Engineer: The target is a holin from Caudoviricetes: MAQSKAQSLKETITNTGIGMVGSWLITMGCLQLFSTQVAIATSTTILCTVWSISRGYTVRRYFNKQAEKGEIK

The starting minibinder is: DPSAYTNIDIAVNRAMLTIINKFFDDGRGDDKDAIMKSIYKAEVKIFKGIVDLAENGEELTEETINKVADKATEEVLN

Modelled complex:
Amino acid sequence: MAQSKAQSLKETITNTGIGMVGSWLITMGCLQLFSTQVAIATSTTILCTVWSISRGYTVRRYFNKQAEKGEIK
Amino acid sequence: DPSAYTNIDIAVNRAMLTIINKFFDDGRGDDKDAIMKSIYKAEVKIFKGIVDLAENGEELTEETINKVADKATEEVLN
């Protein structure tokens, strides 16, 4: 009954799930837009990197708000 | 923990690229449905592996994340 374990599981599931859905959608789009191996690999990498940065920021802000429920800095 | 999610994203991207590259190497780069199904399968396996690590109290390090992703990729391609 570790409180941190339960919170860690929620964060892990949420962050990982969001990241993977985004990555899958990006890759699907890149496969539809491009036909060469280099174009698909490059576009997927660039767009997934942008997605990762955006997701990291958004998810981090979300969990910071959860921590602020009883917040004292 | 914040760096863990960056490592997960990197590992997932690497897994996707490995699958894409394999399909192109096999001359199947046009089989977009098969590529996406293989990527989906790999992502599901990676997701389950990451959750298992967290449930067992194992730390989400670059090494542990990469092992999960590499195993998932190998299973999907083999």

How does it sit?

Analyst: Every structure and binding outcome here is computed, and none comes from an experiment. Two binder helices lie against a largely helical, hydrophobic surface. On helix 1, D9 pairs with target R55, while L17, I20 and F24 cover the target's T36 to A41 stretch. On helix 2, M36, E43 and F47 gather around target M20 and W24.

Engineer: Each round builds on the best design so far, the parent. What does D9->L + L17->G do?

Analyst: It is predicted to diminish binding. On helix 1, leucine cannot keep aspartate's salt bridge to target R55 or hydrogen bond to S52, and glycine leaves target A41 uncovered. Either loss could be responsible.

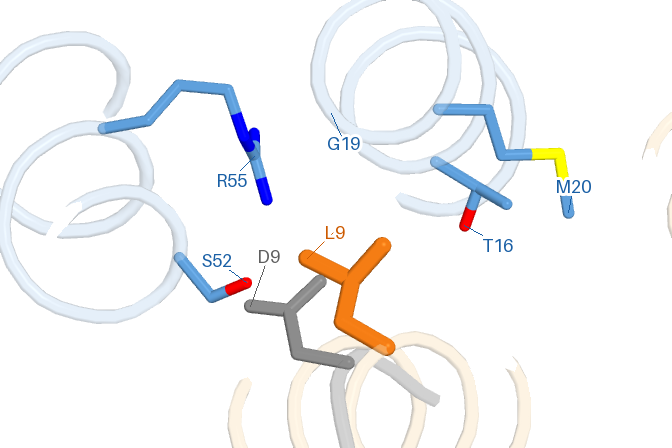
D9->L near target S52 and R55, with the old side chain gray, the new one orange and target residues blue. The close-ups each come from a single predicted structure, whose polar contacts are dashed; a bond that most other predictions lack is treated as absent in the text.

Engineer: And P2->Y + M36->S?

Analyst: Predicted binding holds level, so the parent stays. Tyrosine reaches from the binder's opening loop to target V59, R60 and F63. Serine keeps target M28 but loses W24, T27 and L31, so gain and loss may cancel.

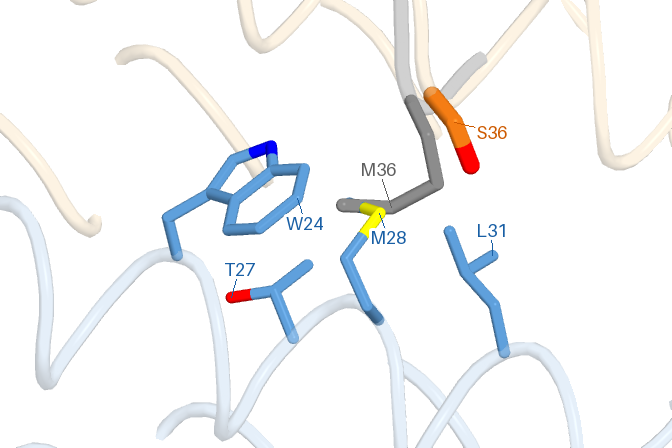
M36->S beside target W24, T27, M28 and L31.

Engineer: What about V12->T + I39->V?

Analyst: Little change in binding is expected. Polar threonine only grazes target M20, where valine nestled, and position 39 on helix 2 remains marginal against target W24. Neither mutation is kept.

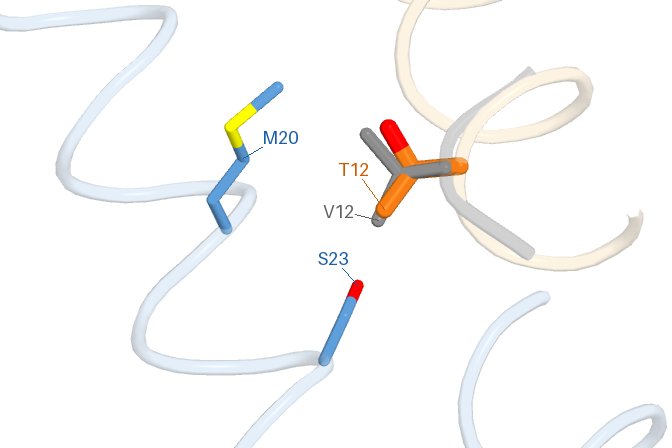
V12->T near target M20 and S23.

Engineer: How does N13->R + D25->L fare?

Analyst: Modelled binding is about the same, and the parent stands. On helix 1, arginine reaches further than the loosely placed asparagine, meeting target T45 and hydrogen-bonding to T49. Position 25 loses its faint contact with target Q37.

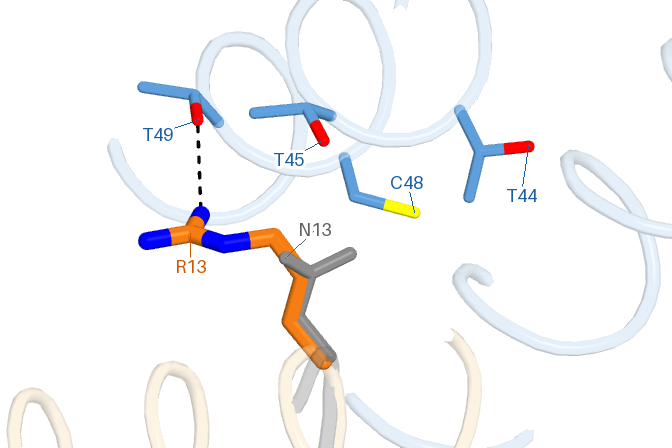
N13->R among target T44, T45, C48 and T49.

Engineer: F24->L + E55->I?

Analyst: This pair is predicted to diminish binding. Leucine retains target Q37 but misses T36 and I40, which the ring covered. Isoleucine on helix 2 meets target L9 as glutamate did, though removing the charge could also matter.

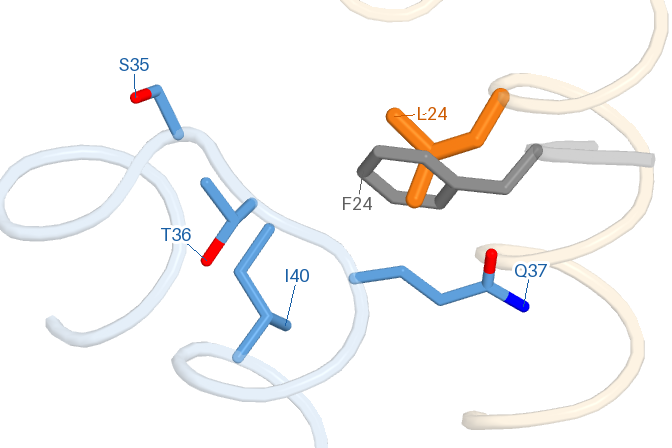
F24->L beside target T36, Q37 and I40.

Engineer: What happens with E43->R + E55->D?

Analyst: Binding is predicted to diminish. Arginine stays against target M20 and W24 and adds a hydrogen bond to S23, but the shorter aspartate leaves target L9. Binder M16 and M36 also lose contacts, perhaps displaced by arginine.

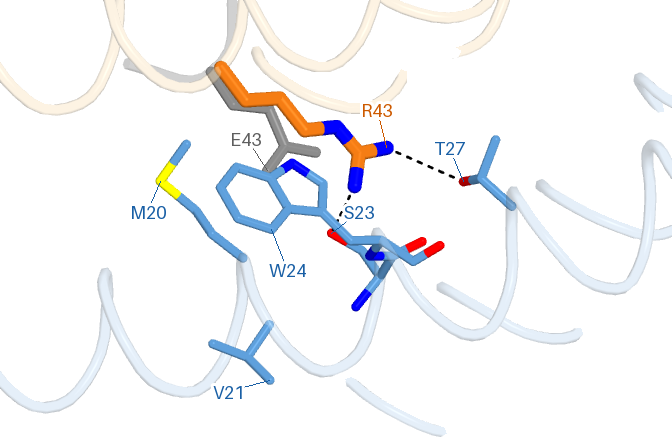
E43->R near target M20, S23 and W24.

Engineer: And E43->Q + F47->L?

Analyst: Together they are predicted to boost binding, giving a new parent. Glutamine keeps target M20 and W24 and adds a hydrogen bond to the M20 backbone. Leucine holds target T16 and M20 while releasing I13 and G17. A neutral amide may suit this greasy patch better than a charge, though neither mutation is isolated.

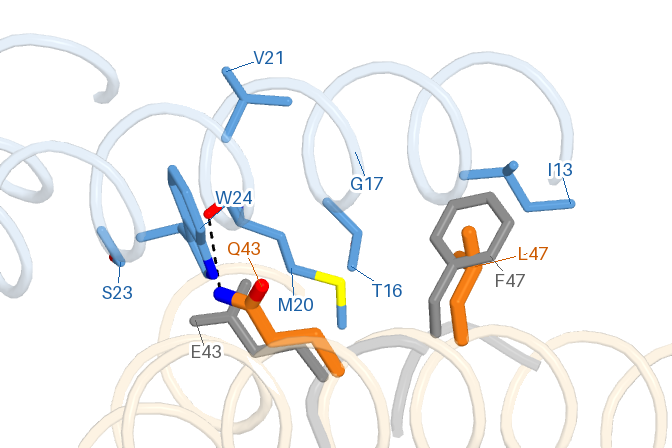
E43->Q + F47->L around target T16, M20 and W24.

Engineer: What does N13->L + A54->M do?

Analyst: A boost in binding is predicted, and both carry forward. Leucine settles against target T44, T45 and C48, whereas asparagine hardly engaged. On helix 2, methionine extends alanine's contact with target L9 to S8 and T12. Both plausibly fill underused space.

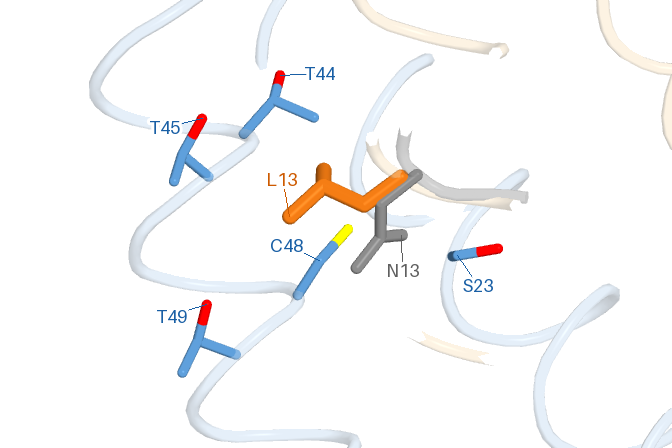
N13->L beside target T44, T45 and C48.

Engineer: How about D9->S + L17->M?

Analyst: That is predicted to diminish binding. Serine hydrogen-bonds to target R55 but gives up the salt bridge and target S52. Methionine covers target A41 and T44 just as leucine did, making position 9 the likelier cause.

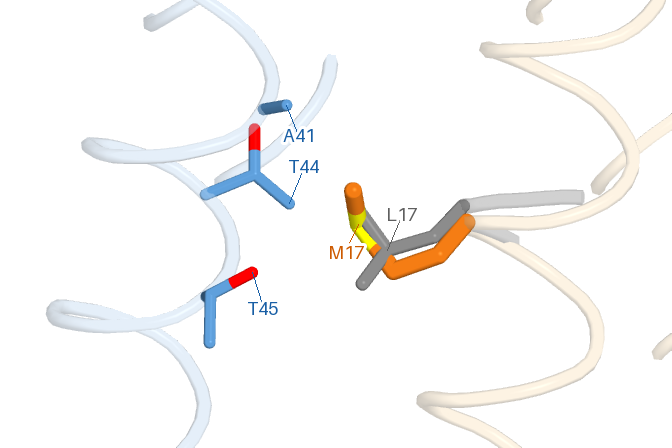
L17->M near target A41, T44 and T45.

Engineer: L17->N + K32->V?

Analyst: Expected binding diminishes. Asparagine trades leucine's packing against target A41 and T44 for a hydrogen bond to T45, which may not repay the cost of shedding water. On helix 2, valine still touches target L31 but loses lysine's bond to its backbone.

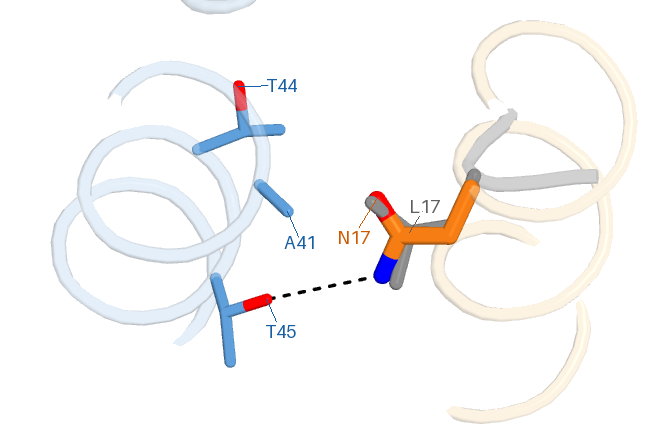
L17->N beside target A41, T44 and T45.

Engineer: What comes of P2->L + I20->V?

Analyst: Binding is predicted to stay much the same, so neither is adopted. The binder's loop still only brushes the target. Valine loosens isoleucine's contact with target I40, apparently at little cost.

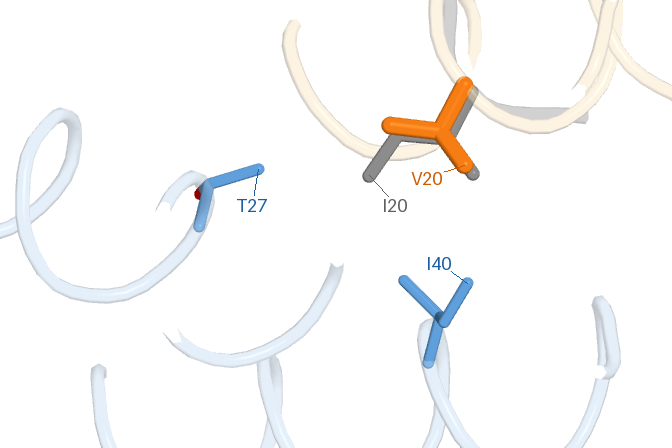
I20->V near target T27 and I40.

Engineer: And V12->K + V51->E?

Analyst: They are predicted to diminish binding. Lysine keeps target M20 and bonds to the G19 backbone, but brings a positive charge near target R55. Glutamate on helix 2 puts a charge against hydrophobic target L9 and I13. Both placements look costly.

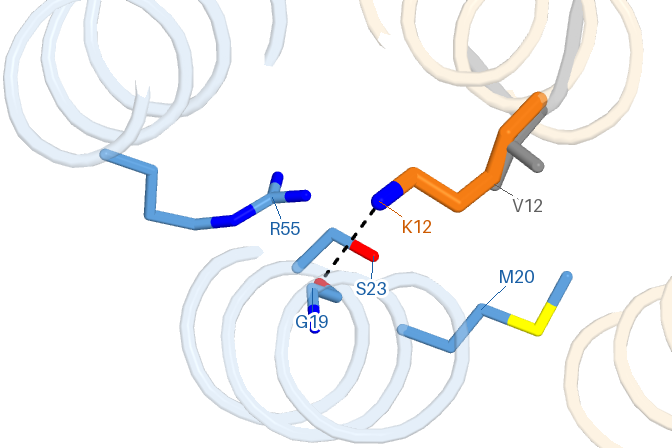
V12->K among target G19, M20, S23 and R55.

Engineer: What about Y5->L + K32->W?

Analyst: The prediction is diminished binding. Leucine, early in helix 1, keeps tyrosine's contacts with target T12 and N15. Tryptophan adds target Q32 but forfeits the hydrogen bond to the L31 backbone. Their effects cannot be separated.

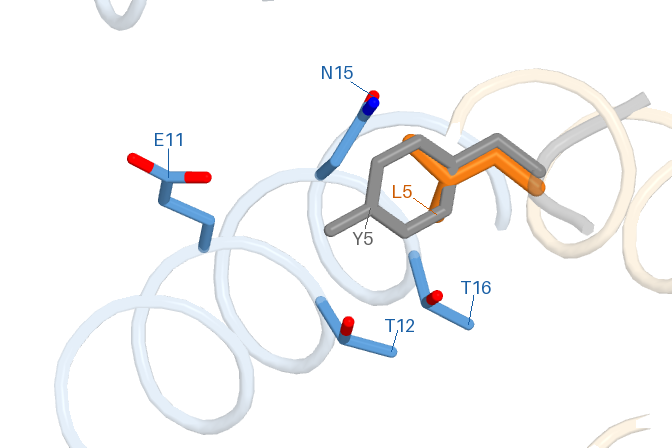
Y5->L beside target T12 and N15.

Engineer: How does D1->S + Y5->A fare?

Analyst: It is predicted to boost binding and becomes the parent. Position 1 has no stable target contact either way, while alanine leaves target T12 and scarcely reaches N15. The contacts do not explain the gain.

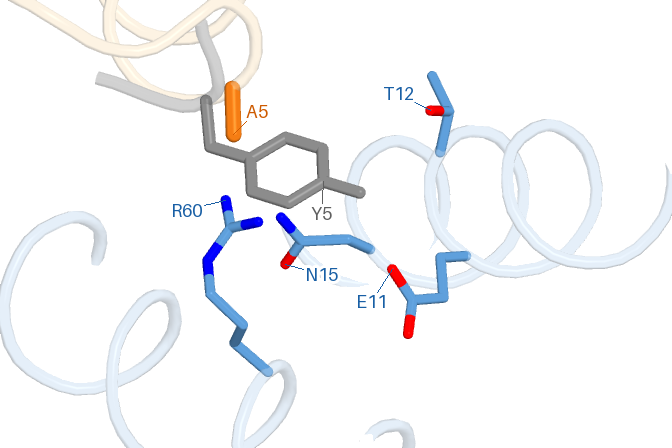
Y5->A near target T12 and N15.

Engineer: A5->L + M36->H?

Analyst: Modelled binding diminishes. Leucine regains target T12 and N15, but histidine, though hydrogen-bonded to target W24, loses methionine's T27 and L31. A rigid polar ring may fit that patch poorly, or bulk at position 5 may be unwelcome.

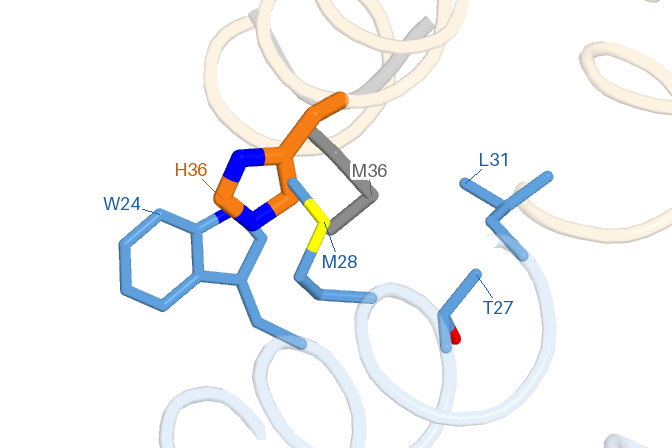
M36->H among target W24, T27, M28 and L31.

Engineer: What does F24->H + I46->M do?

Analyst: Predicted binding is essentially unchanged, and the parent remains. Histidine keeps only target Q37, and methionine on helix 2 eases away from target M20. Leucine at 24 shed the same contacts, so their loss alone may not explain that earlier decline.

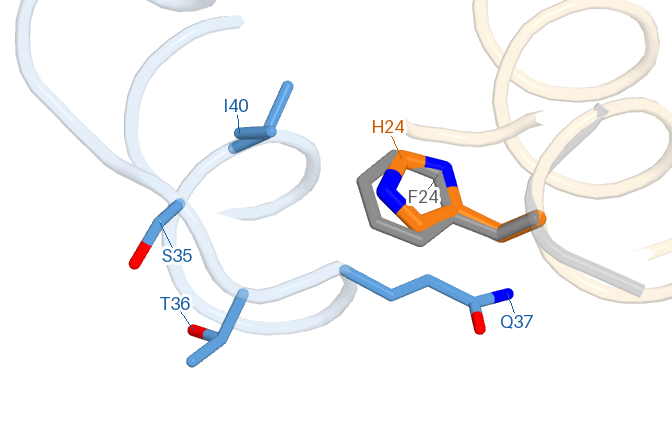
F24->H beside target T36, Q37 and I40.

Engineer: And D9->S + L13->Y?

Analyst: This combination is predicted to diminish binding. Tyrosine leaves target T45 and hydrogen-bonds to S52 and the C48 backbone. Serine again loses the salt bridge to target R55, and the new bonds seemingly cannot compensate.

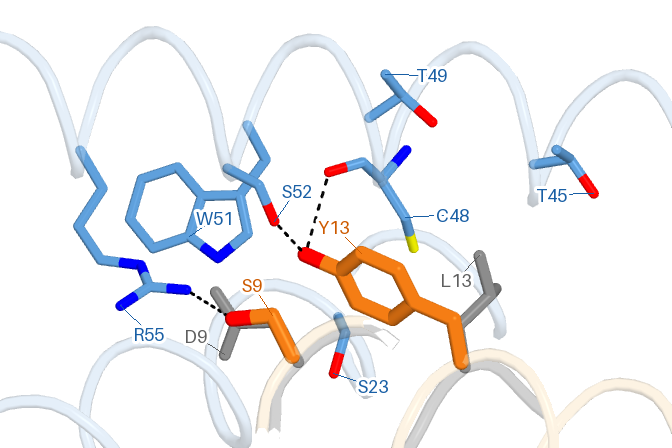
D9->S + L13->Y around target C48, S52 and R55.

Engineer: What about M36->K + L47->F?

Analyst: Binding is expected to diminish. Lysine hydrogen-bonds to target Q32 but abandons W24 and T27, as does binder I39. Phenylalanine recovers target I13 and G17. The thinner packing around target W24 may be responsible, although the restored ring could contribute.

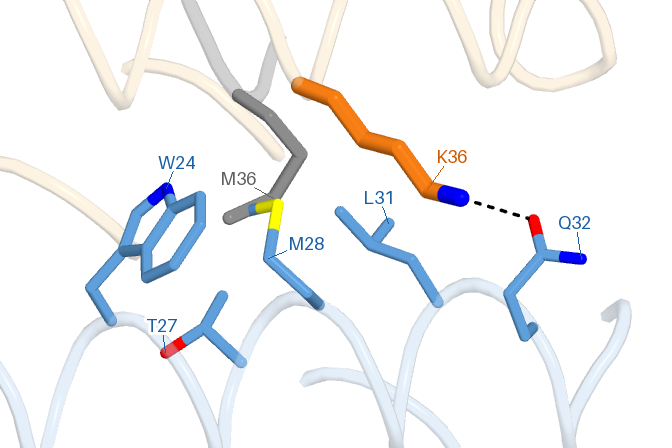
M36->K near target W24, T27, M28, L31 and Q32.

Engineer: Which design ranks best overall?

Analyst: The one carrying D1->S + Y5->A + N13->L + E43->Q + F47->L + A54->M, whose sequence is: SPSAATNIDIAVLRAMLTIINKFFDDGRGDDKDAIMKSIYKAQVKILKGIVDLMENGEELTEETINKVADKATEEVLN

It is predicted to bind far better than the start, with a confidently modelled interface.

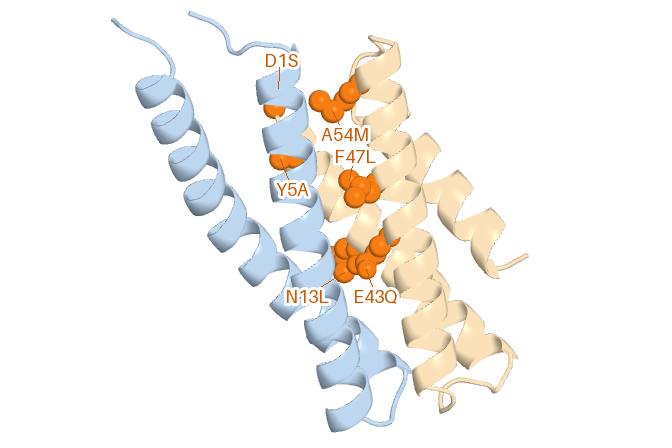
The final complex, with the target pale blue, the binder pale orange and side chains that differ from the start as orange spheres.

Engineer: So what does this target want from a binder?

Analyst: The predictions favor broad hydrophobic packing with a few well-placed polar groups, though paired mutations make each preference an inference. On helix 1, that means aspartate at 9 for target S52 and R55, leucines at 13 and 17 for the target's A41 to C48 face, and a small residue at 5.

On helix 2, they favor methionine at 36 across target W24 to L31, neutral glutamine at 43 and leucine at 47 around target M20, and methionine at 54 by target S8, L9 and T12. Lysine at 32 seems worth keeping, while binder positions 2, 20 and 25 look more tolerant.

They disfavor removing the charge at binder position 9, putting glycine or asparagine at 17, and placing charges at 12, 36, 43 or 51. An extra hydrogen bond seems a poor trade when it costs the salt bridge or hydrophobic cover.